Mutations in a nanobody designed against a halobacterial endonuclease domain protein

The binder, a 113-residue nanobody, covered a surface of loops, strands and short helical segments on a PD(D/E)XK endonuclease domain-containing protein from Halobacteria. Acidic side chains lay among aromatic and aliphatic ones there. All structures and binding effects were computed rather than measured, and may be mistaken.

Target sequence: MKVGLSVSVPFGDSDRYDLLVDDYETLYRVQCKTGSWVNGSIRFNLYSSTVEESGRVDTDYTPDEIDAYAVYSPKTEHVYWVPIGDTGNGEMRLRVEDPHPKAPKSRINWAEEYRLTEQII

Starting binder sequence: EVQLVESGGGVVQPGGSLRLSCVASRIDKPSAFMAWYRQTPGNQRDWLATIFKRRISHYADSVKGRFTVSRDNAKNTVYLQMNSLRPEDTALYYCRDILHDYWGQGTLVTVSS

Modelled complex:
Amino acid sequence: MKVGLSVSVPFGDSDRYDLLVDDYETLYRVQCKTGSWVNGSIRFNLYSSTVEESGRVDTDYTPDEIDAYAVYSPKTEHVYWVPIGDTGNGEMRLRVEDPHPKAPKSRINWAEEYRLTEQII
Amino acid sequence: EVQLVESGGGVVQPGGSLRLSCVASRIDKPSAFMAWYRQTPGNQRDWLATIFKRRISHYADSVKGRFTVSRDNAKNTVYLQMNSLRPEDTALYYCRDILHDYWGQGTLVTVSS
Repeated sequence: MKVGLSVSVPFGDSDRYDLLVDDYETLYRVQCKTGSWVNGSIRFNLYSSTVEESGRVDTDYTPDEIDAYAVYSPKTEHVYWVPIGDTGNGEMRLRVEDPHPKAPKSRINWAEEYRLTEQII
Repeated sequence: EVQLVESGGGVVQPGGSLRLSCVASRIDKPSAFMAWYRQTPGNQRDWLATIFKRRISHYADSVKGRFTVSRDNAKNTVYLQMNSLRPEDTALYYCRDILHDYWGQGTLVTVSS
């Protein structure tokens, strides 16, 4: 039994996940995202967007469709695995830099909680 | 249902040490991506430490330098070594399998003189 992860790309494009990730016990349906940098955090959307005759349509991902997001940040050059059950609505932010000292005290989703990759430097 | 089982909690004096263990109840081993959390009454769970594979580990600032997460593949167990314990470390400690999204029931750690 291997300890690492294997990645497969699905044949066709009708499913709303980008990858199947296999730990040789469970297959995970994974949506890949590129996170943007906003005020010391990595931000990514929790939906897909399509353009239809009626205009732009945003469609949230659901637990029936995916198990997790794999988020790449060009700023940190790391990949983060975020279970869909940890996500809220619309967008999620993973905190990298310390918050402003006067920011409201609330739960912080630290990027380091979800980091899969080693520090490059 | 698959459950993670934490053990090793107990009562310890300030400055003391404990080692927590986490095993899966119905599968061969915890996944490659495991984490430890703790919770005090009335509060959300706080993330403490994450380990990916054997050696990629990350820590919350509140425990960095005092806590060490590790994995023993021969025993299929994930550990949290807690040193220099303080009264504010008193909490219910959980392990989590992040890939499977499984949680344990928790093990209580009490730090008091």

Residues are numbered sequentially along each chain, not by an antibody scheme. Each candidate carried one binder mutation, made in the best design so far and compared with it.

The first candidate changed His58 to Phe in CDR2, where the histidine lay against and hydrogen bonded to target Glu112 and Arg115. Predicted binding worsened greatly, and no reliable pose emerged. Phenylalanine keeps a ring but cannot form those hydrogen bonds, which probably mattered at this charged patch.

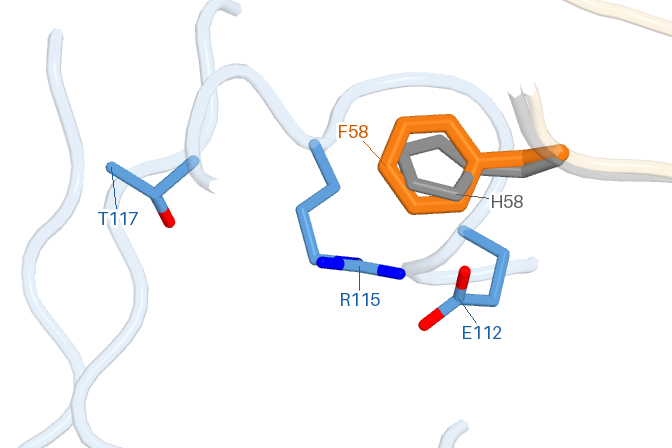
His58 to Phe, overlaid on the earlier pose near target Glu112, Arg115 and Thr117, with the old side chain gray, the new one orange and target residues blue. Here and below, any dashes link polar atoms that lie close in one sampled model; the text goes by what most predictions agree on, which may be fewer bonds.

Lys29 to Phe replaced a CDR1 residue that grazed target Glu25. Given this mutation, the candidate was expected to fall far short of the starting design in binding. Its placement was uncertain, but losing a positive charge near an acidic surface may have contributed.

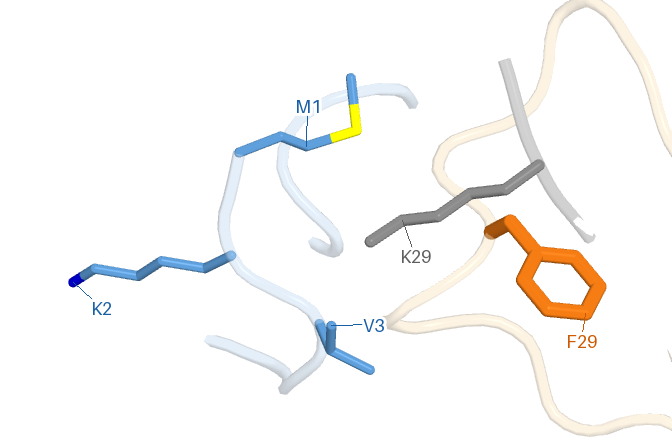
Lys29 to Phe, overlaid on the earlier pose, with target Met1, Lys2 and Val3.

Arg96 in CDR3 formed a salt bridge with target Asp86. Grafting Arg96 to Phe onto the starting design left its predicted grip about the same, and the mutation was not kept. The binder took a different pose, with Phe96 against target Tyr72, so the new arrangement may have offset the lost ion pair.

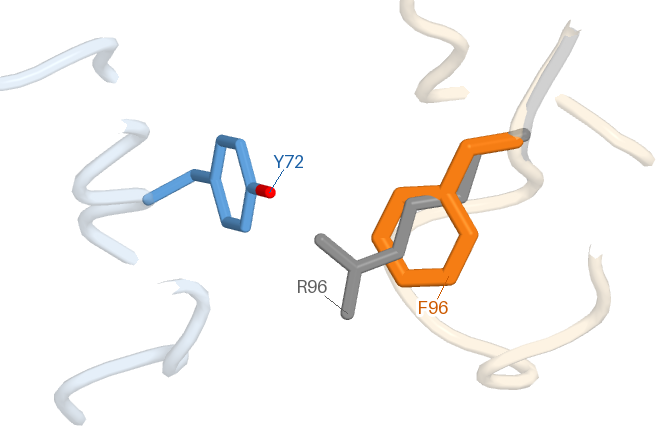
Arg96 to Phe with target Tyr72, the old binder overlaid on the new pose.

Phe33 to Val shortened a CDR1 side chain that rested on target Trp81, Tyr114, Arg115 and Leu116. Its computed binding was judged better, and it became the best design so far. Val33 only brushed target Ile120, and the pose shifted. Binder Phe52 gained target Thr117, binder Ile56 moved from target Glu118 to Gln119, and binder His58 bonded to the backbone of target Glu112. Binder Trp47 left target Trp110, and binder Thr50 lost its bond to the backbone of target Glu113. The smaller residue may have let CDR2 settle more favorably.

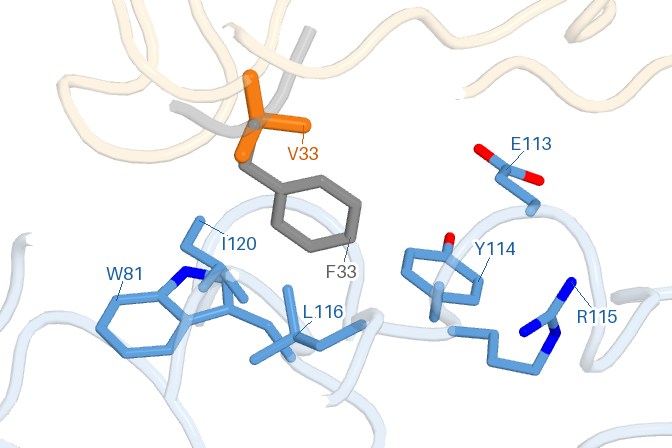
Phe33 to Val, with target Trp81, Tyr114, Arg115, Leu116 and Ile120.

Val33 to Leu lengthened the side chain that lightly touched target Ile120. When leucine was put into the binder, predicted affinity fell. No dependable pose was found, though the result suggested that extra bulk interfered with the shifted fit.

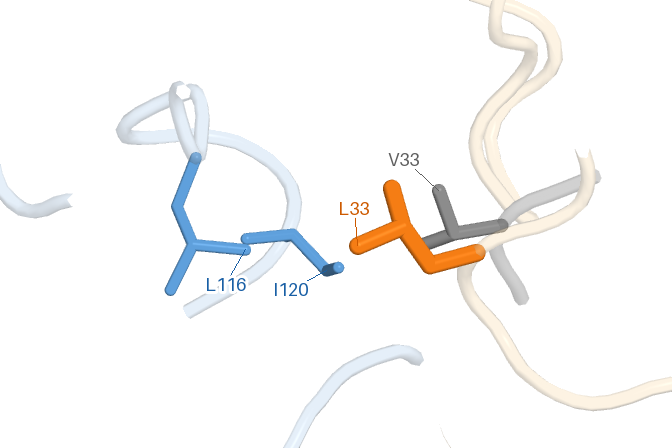
Val33 to Leu, with target Leu116 and Ile120.

Ile56 in CDR2 lay against target Gln119. Relative to the best design so far, Ile56 to Thr was predicted to favor complex formation, and it was carried forward. Thr56 made only marginal contact with target Thr117. A smaller, polar side chain plausibly suited this polar loop, although no new bond accounted for the gain.

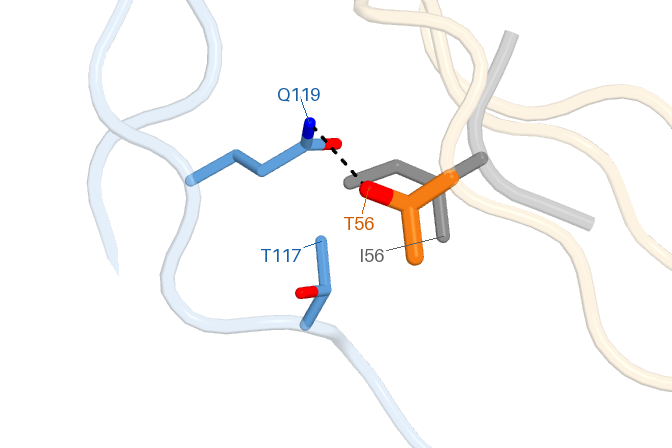
Ile56 to Thr, with target Thr117 and Gln119.

The next candidate changed Phe52 to Arg in CDR2, where the ring contacted target Leu116 and Thr117. This left modelled binding largely alone, and Phe52 stayed. Arg52 hydrogen bonded to the backbone of target Leu116 and lay against Glu118, but approached the target's positive Arg115. Repulsion may have cancelled the benefit of the new contacts.

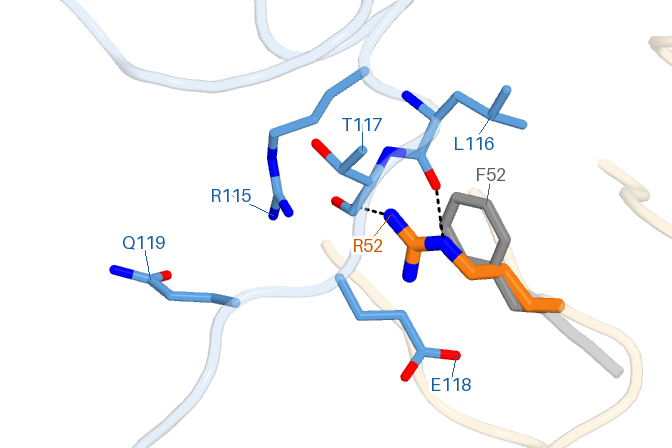
Phe52 to Arg, with target residues Arg115 through Gln119.

Val33 to Leu was also tried with Thr56 in place, where the valine just reached target Leu116. Given this mutation, binding was expected to fall far below that of the best design so far. The binder could not be placed reliably, again consistent with limited room at position 33.

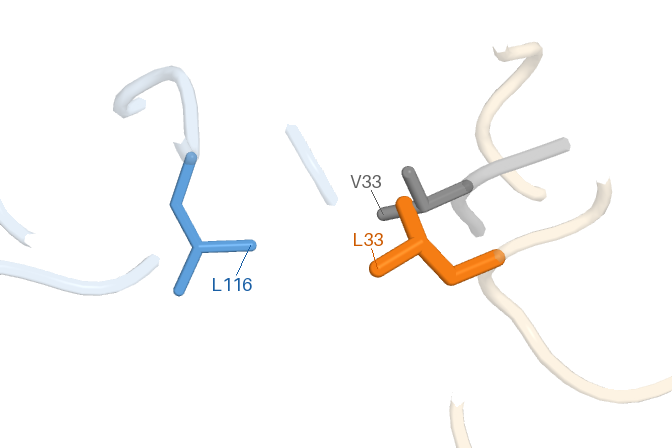
Val33 to Leu, with target Leu116.

Thr56 had only a glancing contact with target Thr117. Grafting Thr56 to Leu onto the best design so far loosened its predicted grip. Leu56 did pack against target Thr117 and Gln119, so more contact was not enough. Both leucine and isoleucine trailed threonine, suggesting a preference for small size or polarity here.

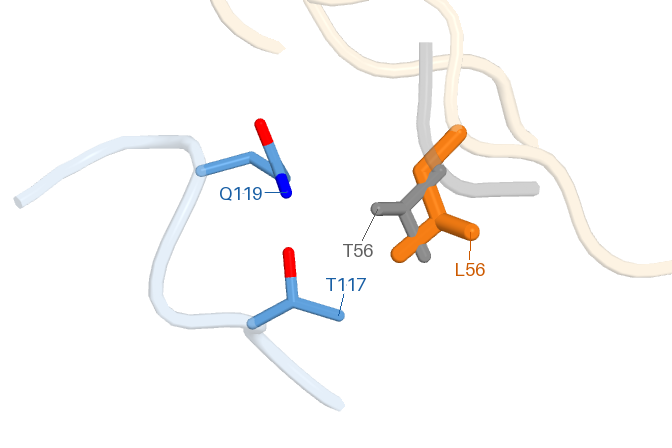
Thr56 to Leu, with target Thr117 and Gln119.

Asp101 to Glu extended a CDR3 carboxylate that sat near the like charge of target Asp86. This candidate's computed binding was judged far worse, and its pose was unresolved. The longer side chain may have brought the two negative charges closer or disturbed the shape of CDR3.

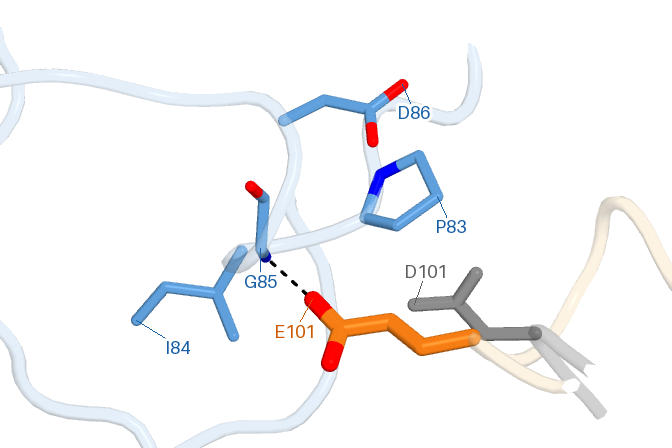
Asp101 to Glu, with target Pro83, Ile84, Gly85 and Asp86.

Arg96 to Gly removed the side chain that paired with target Asp86. With glycine in the binder, predicted affinity fell sharply and no trustworthy pose remained. Loss of the salt bridge was a likely cause, perhaps compounded by a more flexible CDR3 backbone.

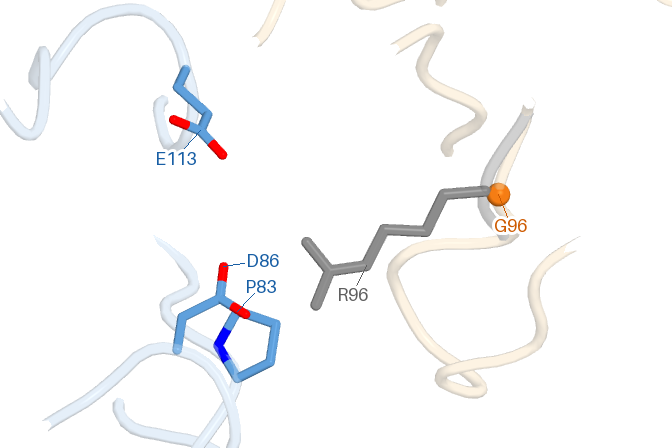
Arg96 to Gly, overlaid on the earlier pose, with target Pro83, Asp86 and Glu113.

Phe52 to Ile exchanged the ring on target Leu116 and Thr117 for a branched aliphatic group. Relative to the best design so far, modelled complex formation seemed unaffected, and the mutation was not adopted. Ile52 contacted target Val3 and Leu116, while binder Val33 also settled against that leucine. An aromatic ring was apparently dispensable at position 52.

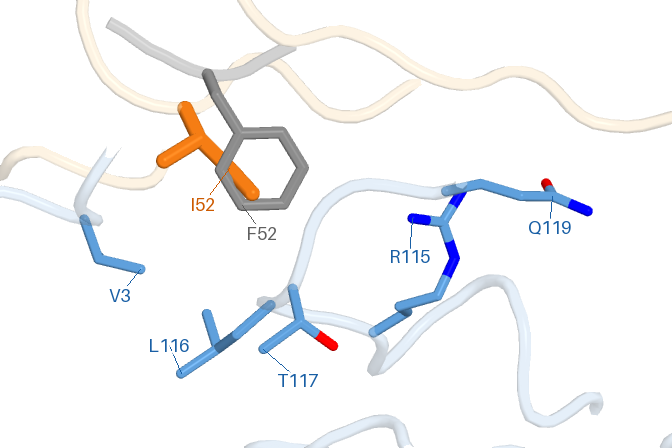
Phe52 to Ile, with target Val3, Arg115, Leu116, Thr117 and Gln119.

Another candidate changed Arg96 to Met, putting a long, neutral chain in place of the salt bridge partner of target Asp86. Predicted binding worsened greatly, with no well-defined pose. Together with the glycine result, this implied that the existing pose relied on the charge. Phenylalanine had been tolerated in an earlier design, but with a different pose.

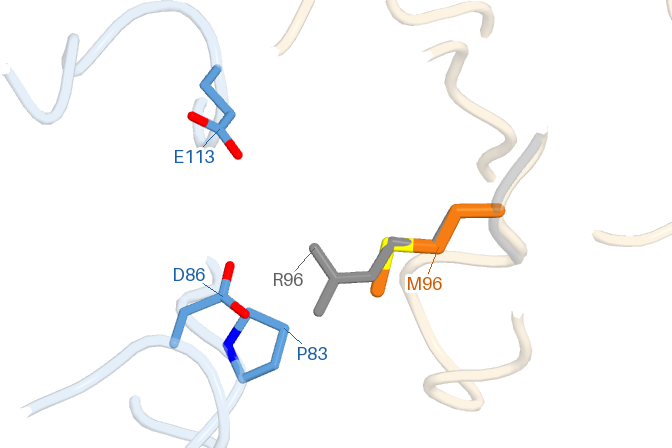
Arg96 to Met, overlaid on the earlier pose, with target Pro83, Asp86 and Glu113.

Leu99 in CDR3 nestled against target Leu5, Tyr28 and Trp81. Given Leu99 to Tyr, the candidate was expected to bind far less well than the best design so far. No convincing pose was obtained. The larger, rigid ring and its hydroxyl probably fitted poorly into this hydrophobic patch.

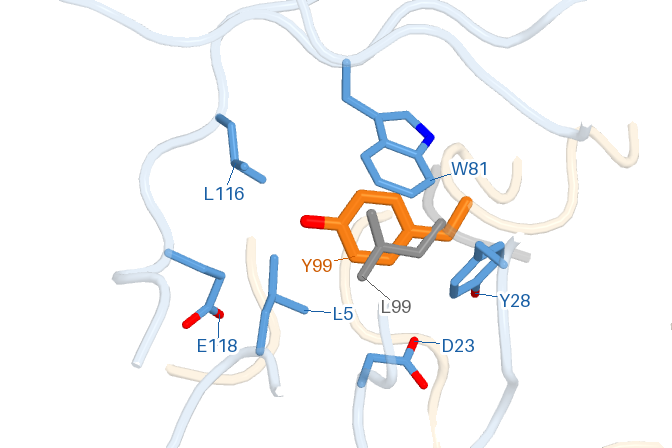
Leu99 to Tyr, with target Leu5, Asp23, Tyr28, Trp81, Leu116 and Glu118.

His100 in CDR3 rested on target Thr26 and hydrogen bonded to it and to target Tyr28. Grafting His100 to Arg onto the binder greatly improved its predicted grip, making this the best design so far. Arg100 formed salt bridges with target Asp23 and Glu25, kept a hydrogen bond to Thr26 and lay against Tyr28. The backbone of binder Lys29 also gained a hydrogen bond to target Glu25. Arginine's reach and positive charge probably let it engage acidic groups that histidine had left unpaired.

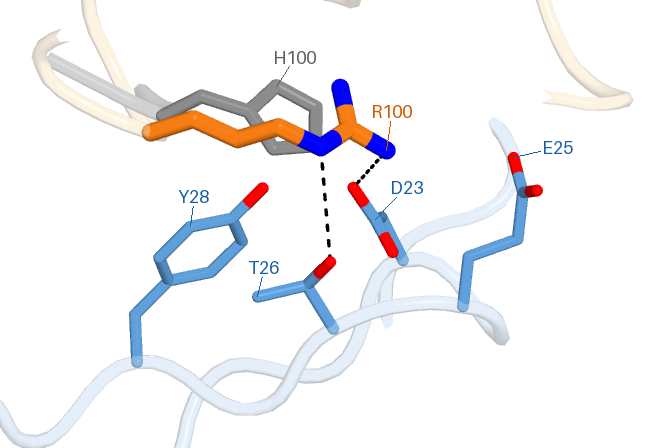
His100 to Arg, with target Asp23, Glu25, Thr26 and Tyr28.

Arg100 to Val put a short, nonpolar residue where arginine engaged target Asp23, Glu25, Thr26 and Tyr28. Its computed binding was judged far worse. Val100 kept only the contact with target Tyr28, and the backbones of binder Asp28 and Lys29 lost their hydrogen bonds to target Glu25. Arginine's polar network thus appeared to help hold CDR1 against the target as well.

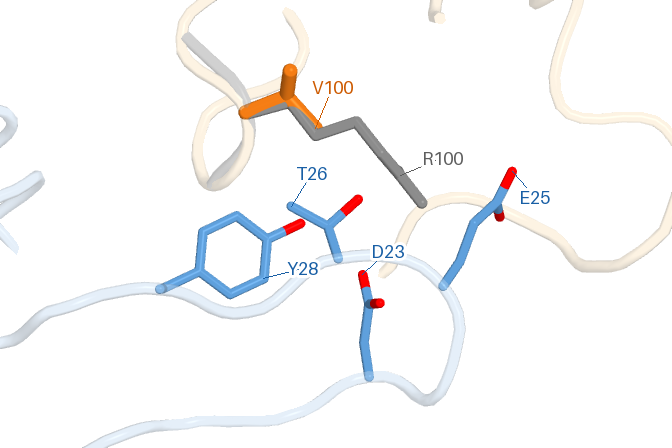
Arg100 to Val, with target Asp23, Glu25, Thr26 and Tyr28.

Lys29 now lay against target Tyr24 and Glu25, with its backbone bonded to the latter. When Lys29 to Arg was introduced, predicted affinity held, and lysine was retained. Arg29 preserved the backbone bond and the contact with target Tyr24, though not the packing on Glu25. Either long, positive side chain seemed adequate.

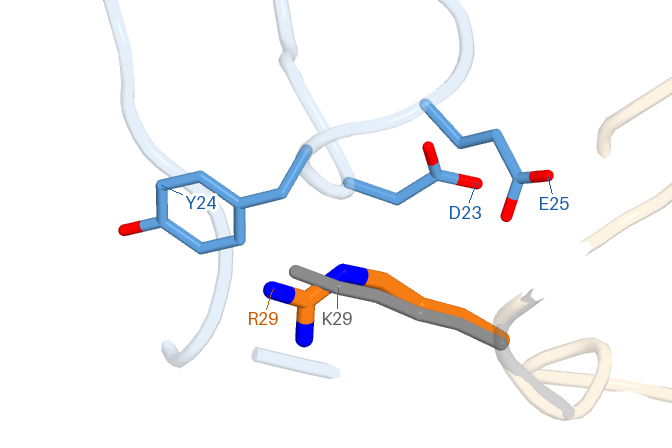
Lys29 to Arg, with target Asp23, Tyr24 and Glu25.

Ile98 in CDR3 skimmed target Trp81 and Pro83. Relative to the best design so far, Ile98 to Thr was predicted to disfavor complex formation. Thr98 kept the same faint contacts, but binder Lys29 no longer packed against target Glu25. Target Glu118 also lost its contact with binder Phe52 and its bond to the backbone of binder Arg54. The isoleucine may have acted indirectly, by helping to position the loops.

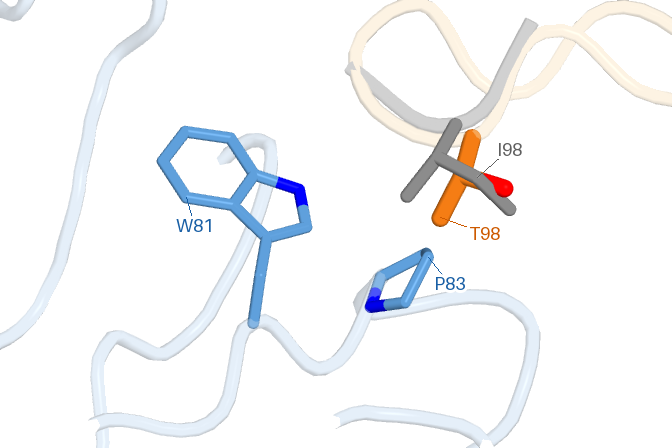
Ile98 to Thr, with target Trp81 and Pro83.

Ile27 to Ser altered a CDR1 residue in slight contact with target Glu25. The mutation worsened predicted binding. Ser27 made no consistent target contact, the backbones of binder Asp28 and Lys29 lost their bonds to target Glu25, and binder Asp61 approached the like charge of target Asp98. Although the charge of binder Asp28 moved away from target Glu25, isoleucine had probably supported a more useful CDR1 conformation.

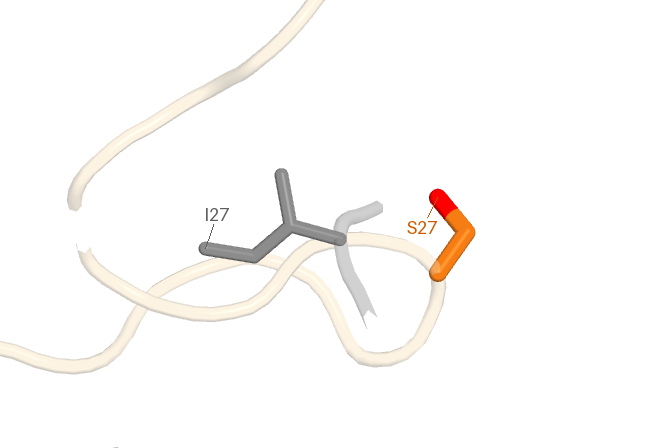
Ile27 to Ser, the old binder overlaid on the new pose, with no target residue near enough to draw.

The best design overall combined Phe33 to Val, Ile56 to Thr and His100 to Arg. It was predicted to bind far better than the starting design, and its interface was modelled with confidence.

Final binder sequence: EVQLVESGGGVVQPGGSLRLSCVASRIDKPSAVMAWYRQTPGNQRDWLATIFKRRTSHYADSVKGRFTVSRDNAKNTVYLQMNSLRPEDTALYYCRDILRDYWGQGTLVTVSS

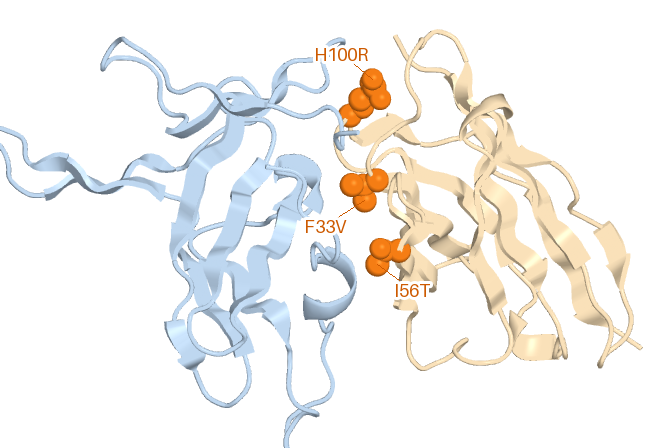
The final complex, with the target pale blue, the binder pale orange and the side chains that differ from the start as orange spheres.

The predictions favored a binder that met the target's acidic groups with positive charge on both sides of a hydrophobic contact. In CDR3, this meant Arg100 for target Asp23 and Glu25, Arg96 for target Asp86, and Leu99 against target Tyr28, Trp81 and Ile120. In CDR1, lysine or arginine suited position 29, where backbone bonds held target Glu25.

In CDR2, the predictions favored a hydrogen-bonding His58 beside target Glu112 and a small, polar Thr56. In the final model that threonine bonded to target Glu118, as did the backbones of binder Arg54 and Arg55. Position 52 accepted phenylalanine, isoleucine or arginine. The binder's framework residues Tyr37, Gln44 and Trp47 covered target Arg107, Glu112 and Glu113, but were not varied.

A compact valine was preferred at binder position 33, and the isoleucines at 27 and 98 were worth keeping despite little direct contact. The predictions argued against larger hydrophobic residues at 33 and 56, phenylalanine at 29 or 58, tyrosine at 99, a longer acid at 101, and removing the positive charge at 96 or 100 in this pose.